# A Nanobody on a Nucleotidyl Transferase Domain, One Mutation at a Time

The residue to notice first on this target is an aspartate, one of a close pair at the end of a loop and the start of a strand. Paired acidic residues like these typically hold catalytic metal in nucleotidyl transferases. The target is the polymerase nucleotidyl transferase domain-containing protein from Candidatus Caldarchaeales, and the binder is a nanobody, numbered here sequentially along its chain. All structures and binding effects below are computed estimates, and only experiments could confirm them.

Target sequence: MGVAEERKIMRKAAIESAVQAVGLIEKILGPVSAVVIGSYARGDFNQWSDVDLLVISPKFTKNPLNRFEQLIEVLKRYPSLEIIPLTPQDFQRQRKLKTPMAEEATRRGVVIRDELNIFS

Starting nanobody: QVQLVESGGGLVQAGGSLRLSCTASGRTFIINAMAWFRQAPGKERDRVSAINKSGGRTWYHDSVKGRFTISRDNAKNTVYLQMNSLKPEDTAVYYCAASGGWYNILRGEVHYWGQGTQVTVSS

The predicted pose of the binder on its target:
């Protein structure tokens, strides 16, 4: 098995893990939009890279630090995911400011779910 | 519901080394990034170094890059800061910090703070 095939398997496993995690998040929060960003979206990951998963929900609390309490069961089950929990308003602000995160999410993100119609 | 306890501070001569430790207890599953901050007298608290849960991501302030190393032992819920080639300007209270995610800690959004440990570097 060559390096290119190993990398395809790794990326596929990462995306499958993100899909499973989003399914659990939907049971907790209802409809969400979710996109993989970072090294797995860009393709420059290695075996030590975390999977960056941007999750957008209107059900995330106003205080961003409390959002991780809302996701505790997801965090326990998927420890290699780096979850970025935003409200739709948070993401809209990121887009207006053209932050690197928002640019990556809209231009190169791997969309897992888009029930909020954020990624057209 | 997460407590952070620092240790390893003290008095050291310039050029010396110290190793700081920070042990997390309580609901540690919600903590996916940890960092060290420092506050020198009369100055604001500033970020020194950060590490994510897996250890695959680290960040260093330019003033410490190449001299300080952050690492973690997840079995012990402990993060370390190895400080080499210490300078008098490194004198500060060093605080352990924790946040829910990497991007939170990079923006200075800290969920839990330790009580701090004094590091004094004499010439």
């Amino acid at each position: 098995m060559g390096v290119a095939e190993e990398r395809k398997i790794m990326r596929k496993a990462a995306i499958e893990s993100a899909v499973q995690a989003v399914g659990l998040i939907e049971k907790i929060l209802g409809p969400v939009s979710a996109v993989v960003i970072g090294s797995y979206a860009r393709g420059d990951f290695n075996q030590w890279s975390d999977v960056d998963l941007l999750v957008i929900s209107p059900k995330f609390t106003k205080n961003p630090l409390n959002r991780f309490e809302q996701l505790i069961e997801v965090l326990k089950r998927y420890p290699s995911l780096e979850i970025i929990p935003l409200t739709p308003q948070d993401f809209q602000r990121q887009r207006k400011l053209k932050t690197p995160m928002a640019e990556e999410a809209t231009r190169r993100g791997v969309v897992i779910r888009d029930e909020l119609n954020i990624f057209s | 519901q997460v407590q952070l306890v620092e240790s390893g501070g003290g008095l050291v001569q310039a050029g010396g080394s110290l190793r700081l430790s920070c042990t997390a207890s309580g609901r540690t599953f919600i903590i996916n990034a940890m960092a060290w901050f420092r506050q020198a007298p009369g100055k604001e608290r500033d970020r020194v170094s950060a590490i994510n849960k897996s250890g695959g991501r680290t960040w260093y302030h330019d003033s410490v890059k190449g001299r300080f190393t952050i690492s973690r032992d997840n079995a012990k819920n402990t993060v370390y800061l190895q400080m080499n080639s210490l300078k008098p300007e490194d004198t500060a209270v060093y605080y352990c910090a924790a946040s829910g995610g990497w991007y939170n800690i990079l923006r200075g959004e800290v969920h839990y703070w330790g009580q701090g440990t004094q590091v004094t570097v004499s010439s």

The aspartates are D50 and D52. In the starting model, binder residues N52 and S54 (both CDR2) hydrogen-bond to D50, while R57 (CDR2) forms a salt bridge with D52 and Y103 (CDR3) hydrogen-bonds to it. Beside them lies a greasier surface: target helix residues L65, F68, I72 and L75, interspersed with the charged E69 and K76. CDR1 covers much of this helix, with R27 pairing with E69. W102 in CDR3 uses its backbone to hydrogen-bond to E82 on a neighboring strand.

Each round changes the best design so far, the incumbent, and compares the variant with it.

## CDR3 and CDR1 against the helix

Round 1. G100 sits in CDR3, with only light contact to the target's F68. What does the smallest possible side chain do here, in G100A?

Result: G100A is strongly disfavored by the calculation, and the incumbent stays. The model no longer finds a placement it trusts, so there are no new contacts to read. Even a methyl group may need room that this spot lacks.

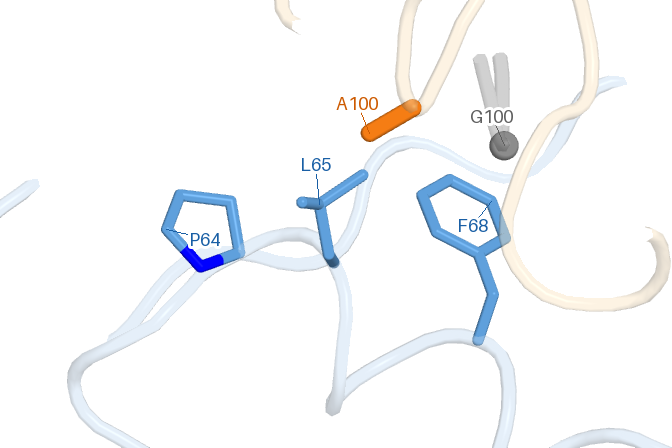
G100A, with the old side chain in gray, the new one in orange and the target's P64, L65 and F68 in blue. Throughout, dashed lines are the polar contacts of just the one model drawn; the text follows the consensus of the predictions, so the two can differ.

Round 2. I30 in CDR1 lies against the target's E69 and I72. Can a smaller, more polar residue serve as well, in I30T?

Result: I30T is a poorer predicted binder, so the incumbent is unchanged. T30 still rests on E69 but loses I72. The likely reason is that threonine offers less greasy surface to a greasy neighbor.

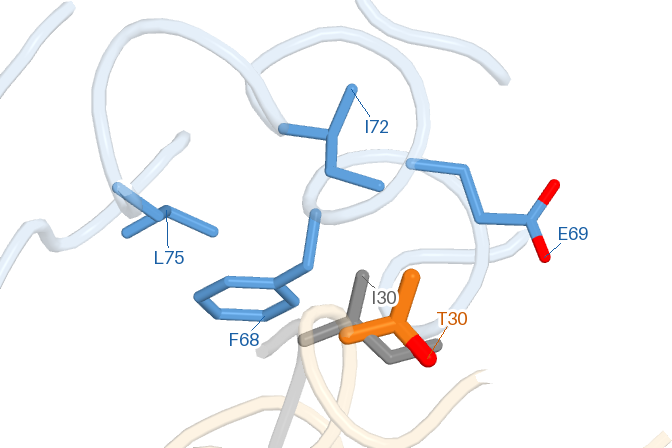
I30T beside the target's F68, E69, I72 and L75.

Round 3. Two CDR3 mutations arrive together, G101D and N104L. G101 grazes the target's F68 and E82, and N104 packs against F68. How does the loop take an added acid and an added greasy side chain?

Result: the pair scores far below the incumbent, which remains in place. Again the model gives no reliable pose. An acid near E82 could be repelled, but the two mutations were never separated, so neither can be blamed.

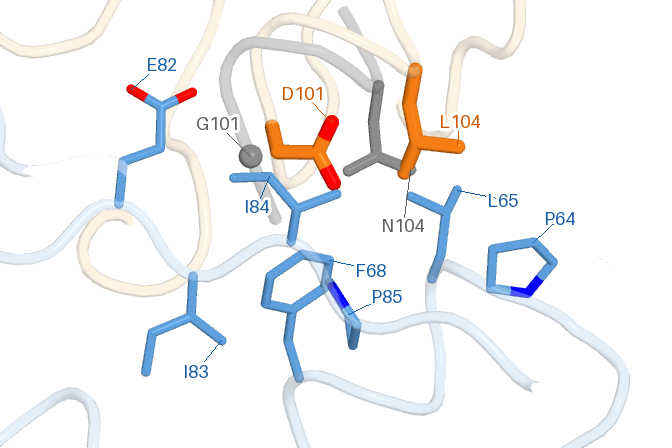
G101D and N104L near the target's P64, L65, F68, E82, I83, I84 and P85.

## CDR1 and CDR2 across the helix and the following loop

Round 4. N32 in CDR1 has slight contact with the target's F68, L75 and E82. What does a large aromatic residue with a hydroxyl do in its place, in N32Y?

Result: N32Y is predicted to bind much more tightly and becomes the new incumbent. Y32 hydrogen-bonds to E69, something its size and hydroxyl plausibly allow. The whole pose also shifts: I30 reaches K76, I31 reaches L75 and N52 adds a hydrogen bond to E82, while R27 gives up its salt bridge with E69. The gain may therefore belong partly to the shift.

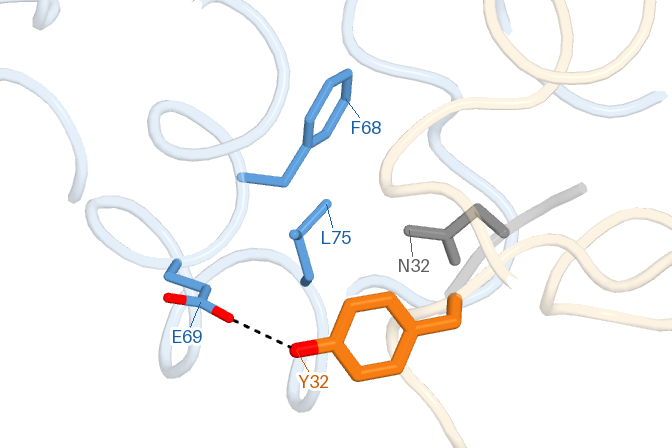
N32Y with the target's F68, E69 and L75.

Round 5. K53 in CDR2 packs on the target's L75 and hydrogen-bonds to the backbone of P79 and L81. Would another positive side chain, with a broader head, suit this place, in K53R?

Result: K53R is favored by the calculation and is carried forward. R53 hydrogen-bonds to the backbone of L75, Y78 and L81 and packs on L75 and P79. Arginine has more hydrogen-bonding groups than lysine, which probably helps it reach more of this loop.

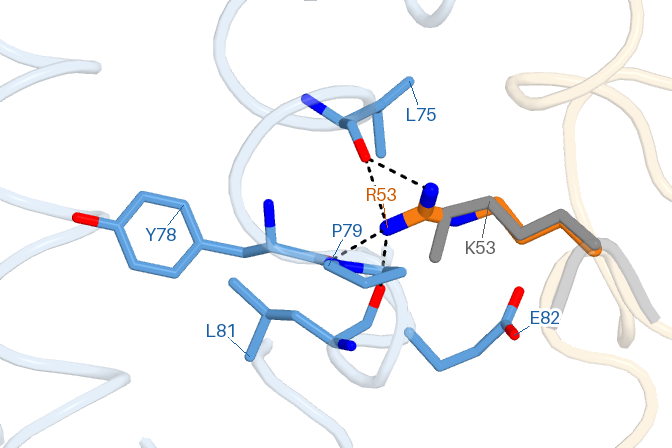
K53R with the target's L75, Y78, P79, L81 and E82.

Round 6. I31L and Y32F change neighbors in CDR1. I31 packs on the target's E69, I72 and L75, and Y32 hydrogen-bonds to E69. Does the patch tolerate a reshaped greasy residue beside an aromatic without its hydroxyl?

Result: the pair is predicted to be harmful, and the incumbent keeps its place. L31 touches F68, E69 and I72 but not L75, and F32 moves onto L65. R27 regains its salt bridge with E69 and R53 forms one with E82, yet R53 loses its backbone hydrogen bonds to L75 and Y78 and its packing on P79. Losing the tyrosine's hydroxyl is a plausible cost, though the two mutations cannot be told apart.

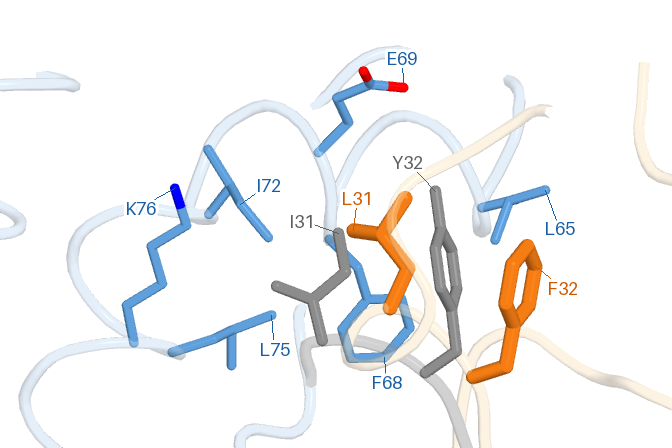
I31L and Y32F beside the target's L65, F68, E69, I72, L75 and K76.

## CDR2 and the far end of CDR3

Round 7. G56A in CDR2 comes with H111L in CDR3. G56 grazes the target's D50, while H111 packs on L65 and hydrogen-bonds to N66. What happens when a polar ring gives way to a greasy chain, along with a small addition near the aspartate?

Result: the double mutant scores above the incumbent and replaces it. A56 has slight contact with W48 and D50, and L111 keeps L65 but not the bond to N66. Elsewhere, I31 gains F68 and E109 gains L65, while R57 loses a hydrogen bond to the backbone of D50 and Y103 loses its packing on E82. Leucine is a natural match for L65, but the credit stays shared.

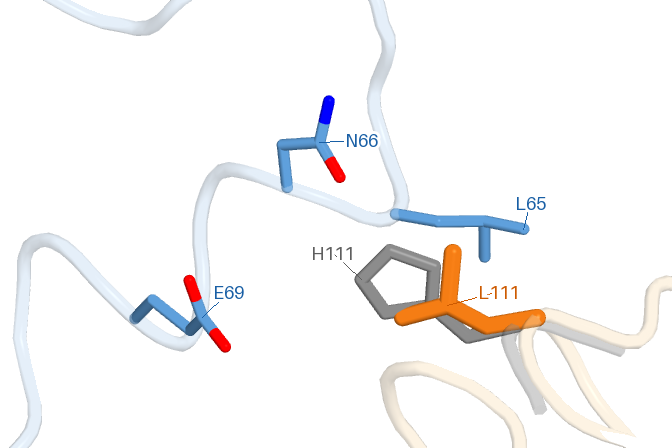
H111L with the target's L65, N66 and E69.

Round 8. V110 in CDR3 brushes the target's L65. Does one more carbon matter, in V110I?

Result: V110I is predicted to be harmless, with no real change, and the incumbent stands. I110 touches L65 just as lightly, which fits a conservative swap at the edge of the contact.

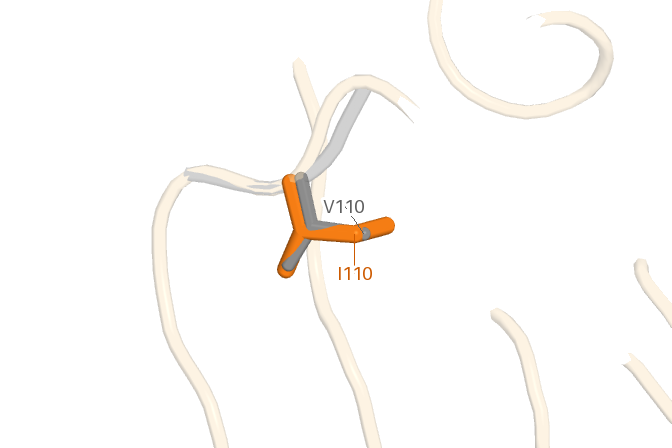
V110I, with no target residue close enough to be drawn.

## CDR2 at the aspartate and the CDR3 glycine

Round 9. S54 in CDR2 hydrogen-bonds to the target's D50. Can a much larger side chain that also carries a hydroxyl take over, in S54Y?

Result: S54Y is predicted to bind far more weakly, so the incumbent holds. Y54 packs on P79 instead of bonding to D50, and N52 loses its hydrogen bond to E82, though Y103 regains packing on E82. Tyrosine is probably too big to keep serine's contact here.

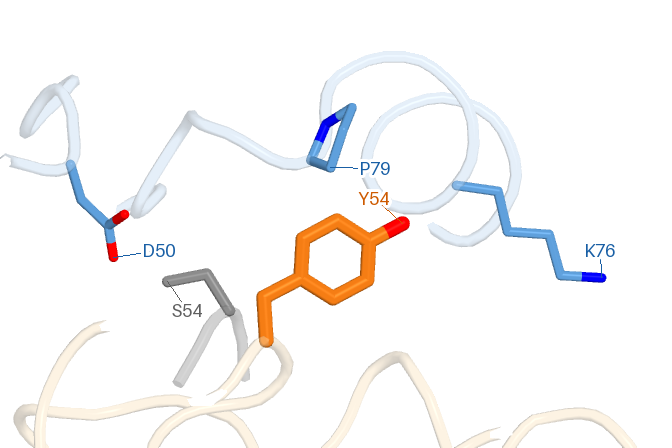
S54Y with the target's D50, K76 and P79.

Round 10. G100, now lightly touching both L65 and F68 of the target, is tried with a bulky greasy residue, G100I. Could the greasy neighbors welcome it?

Result: G100I is a far poorer predicted binder, and the incumbent is kept. The modelled complex has no dependable arrangement. Matching greasiness does not seem to make up for the added bulk.

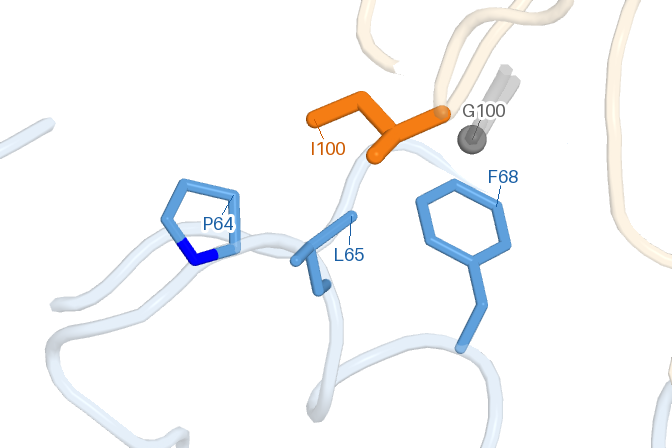
G100I near the target's P64, L65 and F68.

Round 11. R53F in CDR2 is combined with G100M in CDR3. R53 holds the backbone of the target's L75, Y78 and L81 and packs on L75 and P79; G100 still only brushes L65 and F68. Can an aromatic ring and a long, flexible chain replace them?

Result: the calculation strongly disfavors the pair, leaving the incumbent as it was. No placement can be trusted. Phenylalanine cannot make arginine's hydrogen bonds, but G100M may be enough to explain the drop, so R53F remains unjudged.

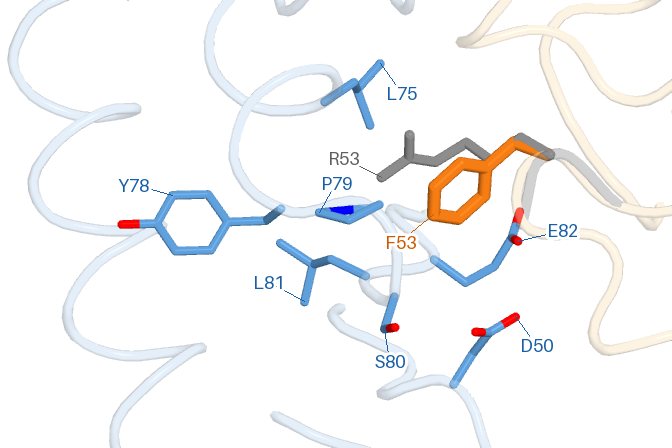
R53F, laid onto the earlier design's pose, with the target's D50, L75, Y78, P79, S80, L81 and E82.

Round 12. S54 returns, still hydrogen-bonded to the target's D50. What does a compact side chain with no hydrogen-bonding group do, in S54P?

Result: S54P scores far below the incumbent, which is retained. P54 only skims D50, P79 and E82. R27 recovers its salt bridge with E69, but I31 loses F68. The missing hydrogen bond to D50 is the likeliest cost.

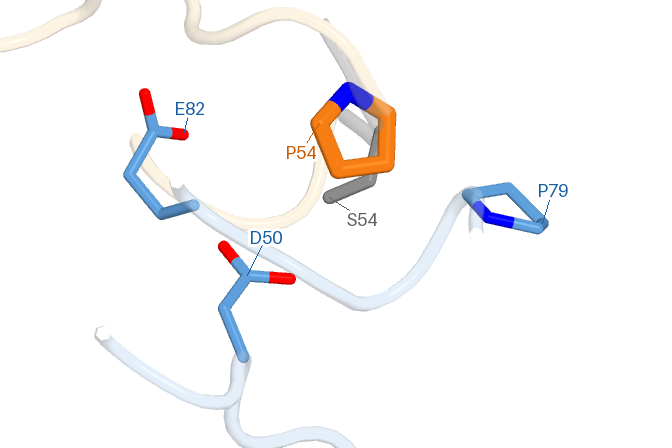
S54P beside the target's D50, P79 and E82.

## CDR1 on the helix and the CDR3 loop

Round 13. I31 in CDR1 packs on the target's F68, E69, I72 and L75. Can a polar ring cover the same ground, in I31H?

Result: I31H is predicted to be very harmful, and the incumbent survives. H31 packs only on K76, while I30 loses K76 and E109 loses L65. Histidine is probably too polar for this greasy patch.

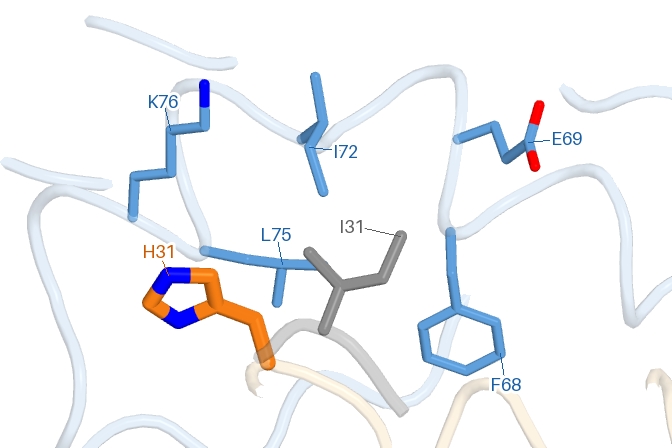
I31H with the target's F68, E69, I72, L75 and K76.

Round 14. Would a negative charge fare differently at G100, beside the target's L65 and F68, in G100E?

Result: G100E is predicted to bind much more weakly, so it is not adopted. The model cannot settle on a convincing pose. Glutamate brings both bulk and charge to a tight, greasy place.

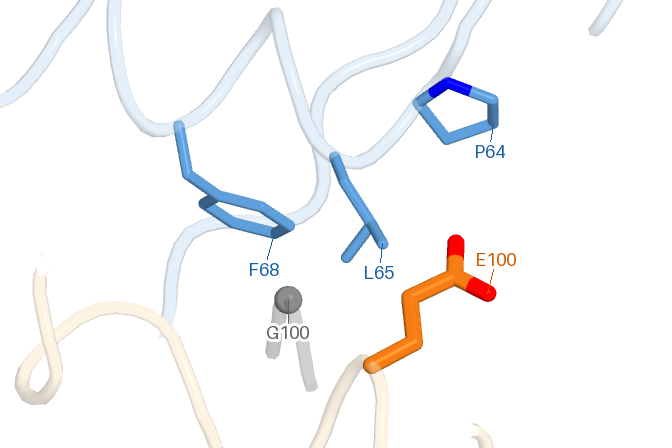
G100E near the target's P64, L65 and F68.

Round 15. L106 in CDR3 has no lasting contact with the target. Does moving a branch in its side chain matter, in L106I?

Result: L106I is about level with the incumbent, which stays. I106 has no lasting contact either, and although Y103 regains packing on E82, the prediction hardly moves. That fits a position away from the interface.

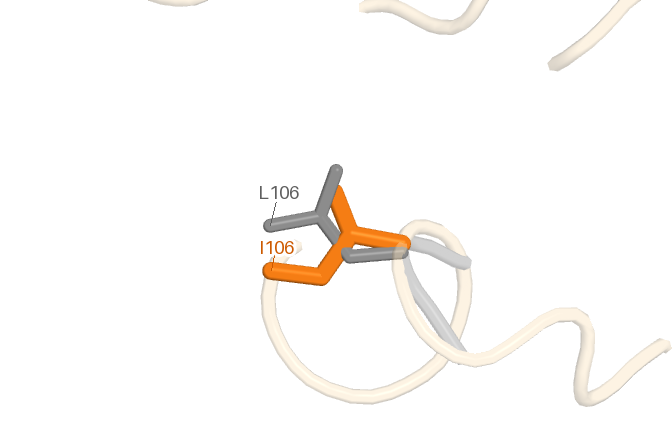
L106I, with no target residue close enough to be drawn.

## The design that emerges

The best design is the round 7 incumbent, carrying N32Y, K53R, G56A and H111L. It is predicted to bind far more tightly than the starting nanobody.

Final nanobody: QVQLVESGGGLVQAGGSLRLSCTASGRTFIIYAMAWFRQAPGKERDRVSAINRSGARTWYHDSVKGRFTISRDNAKNTVYLQMNSLKPEDTAVYYCAASGGWYNILRGEVLYWGQGTQVTVSS

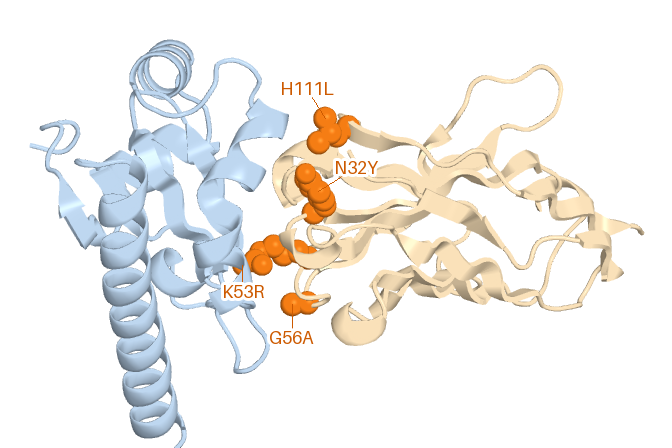
The whole final complex, with the target in pale blue, the binder in pale orange and the side chains that differ from the start as orange spheres.

## What this target wants from a binder

The predictions favor a binder that treats the site as two surfaces. On the helix, I31 and I30 should stay greasy: histidine at 31 and threonine at 30 both cost predicted affinity. Position 32 favors a tyrosine that can reach E69; phenylalanine fared worse, but only alongside I31L.

At the aspartates, a small side chain that hydrogen-bonds to D50 is favored at position 54, since tyrosine and proline both lose that bond. R57 and Y103 meet D52 throughout but were never mutated, so their value is inferred from contacts alone. Next door, arginine at 53 is preferred to lysine for gripping the loop's backbone.

In CDR3, G100 is best left bare. Alanine, isoleucine and glutamate each fail there alone, and methionine fails in a pair. Leucine at 111 suits L65, though its benefit is not separated from that of G56A. Adding an acid at 101 near E82 looks risky, with the same doubt because N104L came with it. Positions 110 and 106 tolerate the small greasy swaps tried, and offer little to gain from them.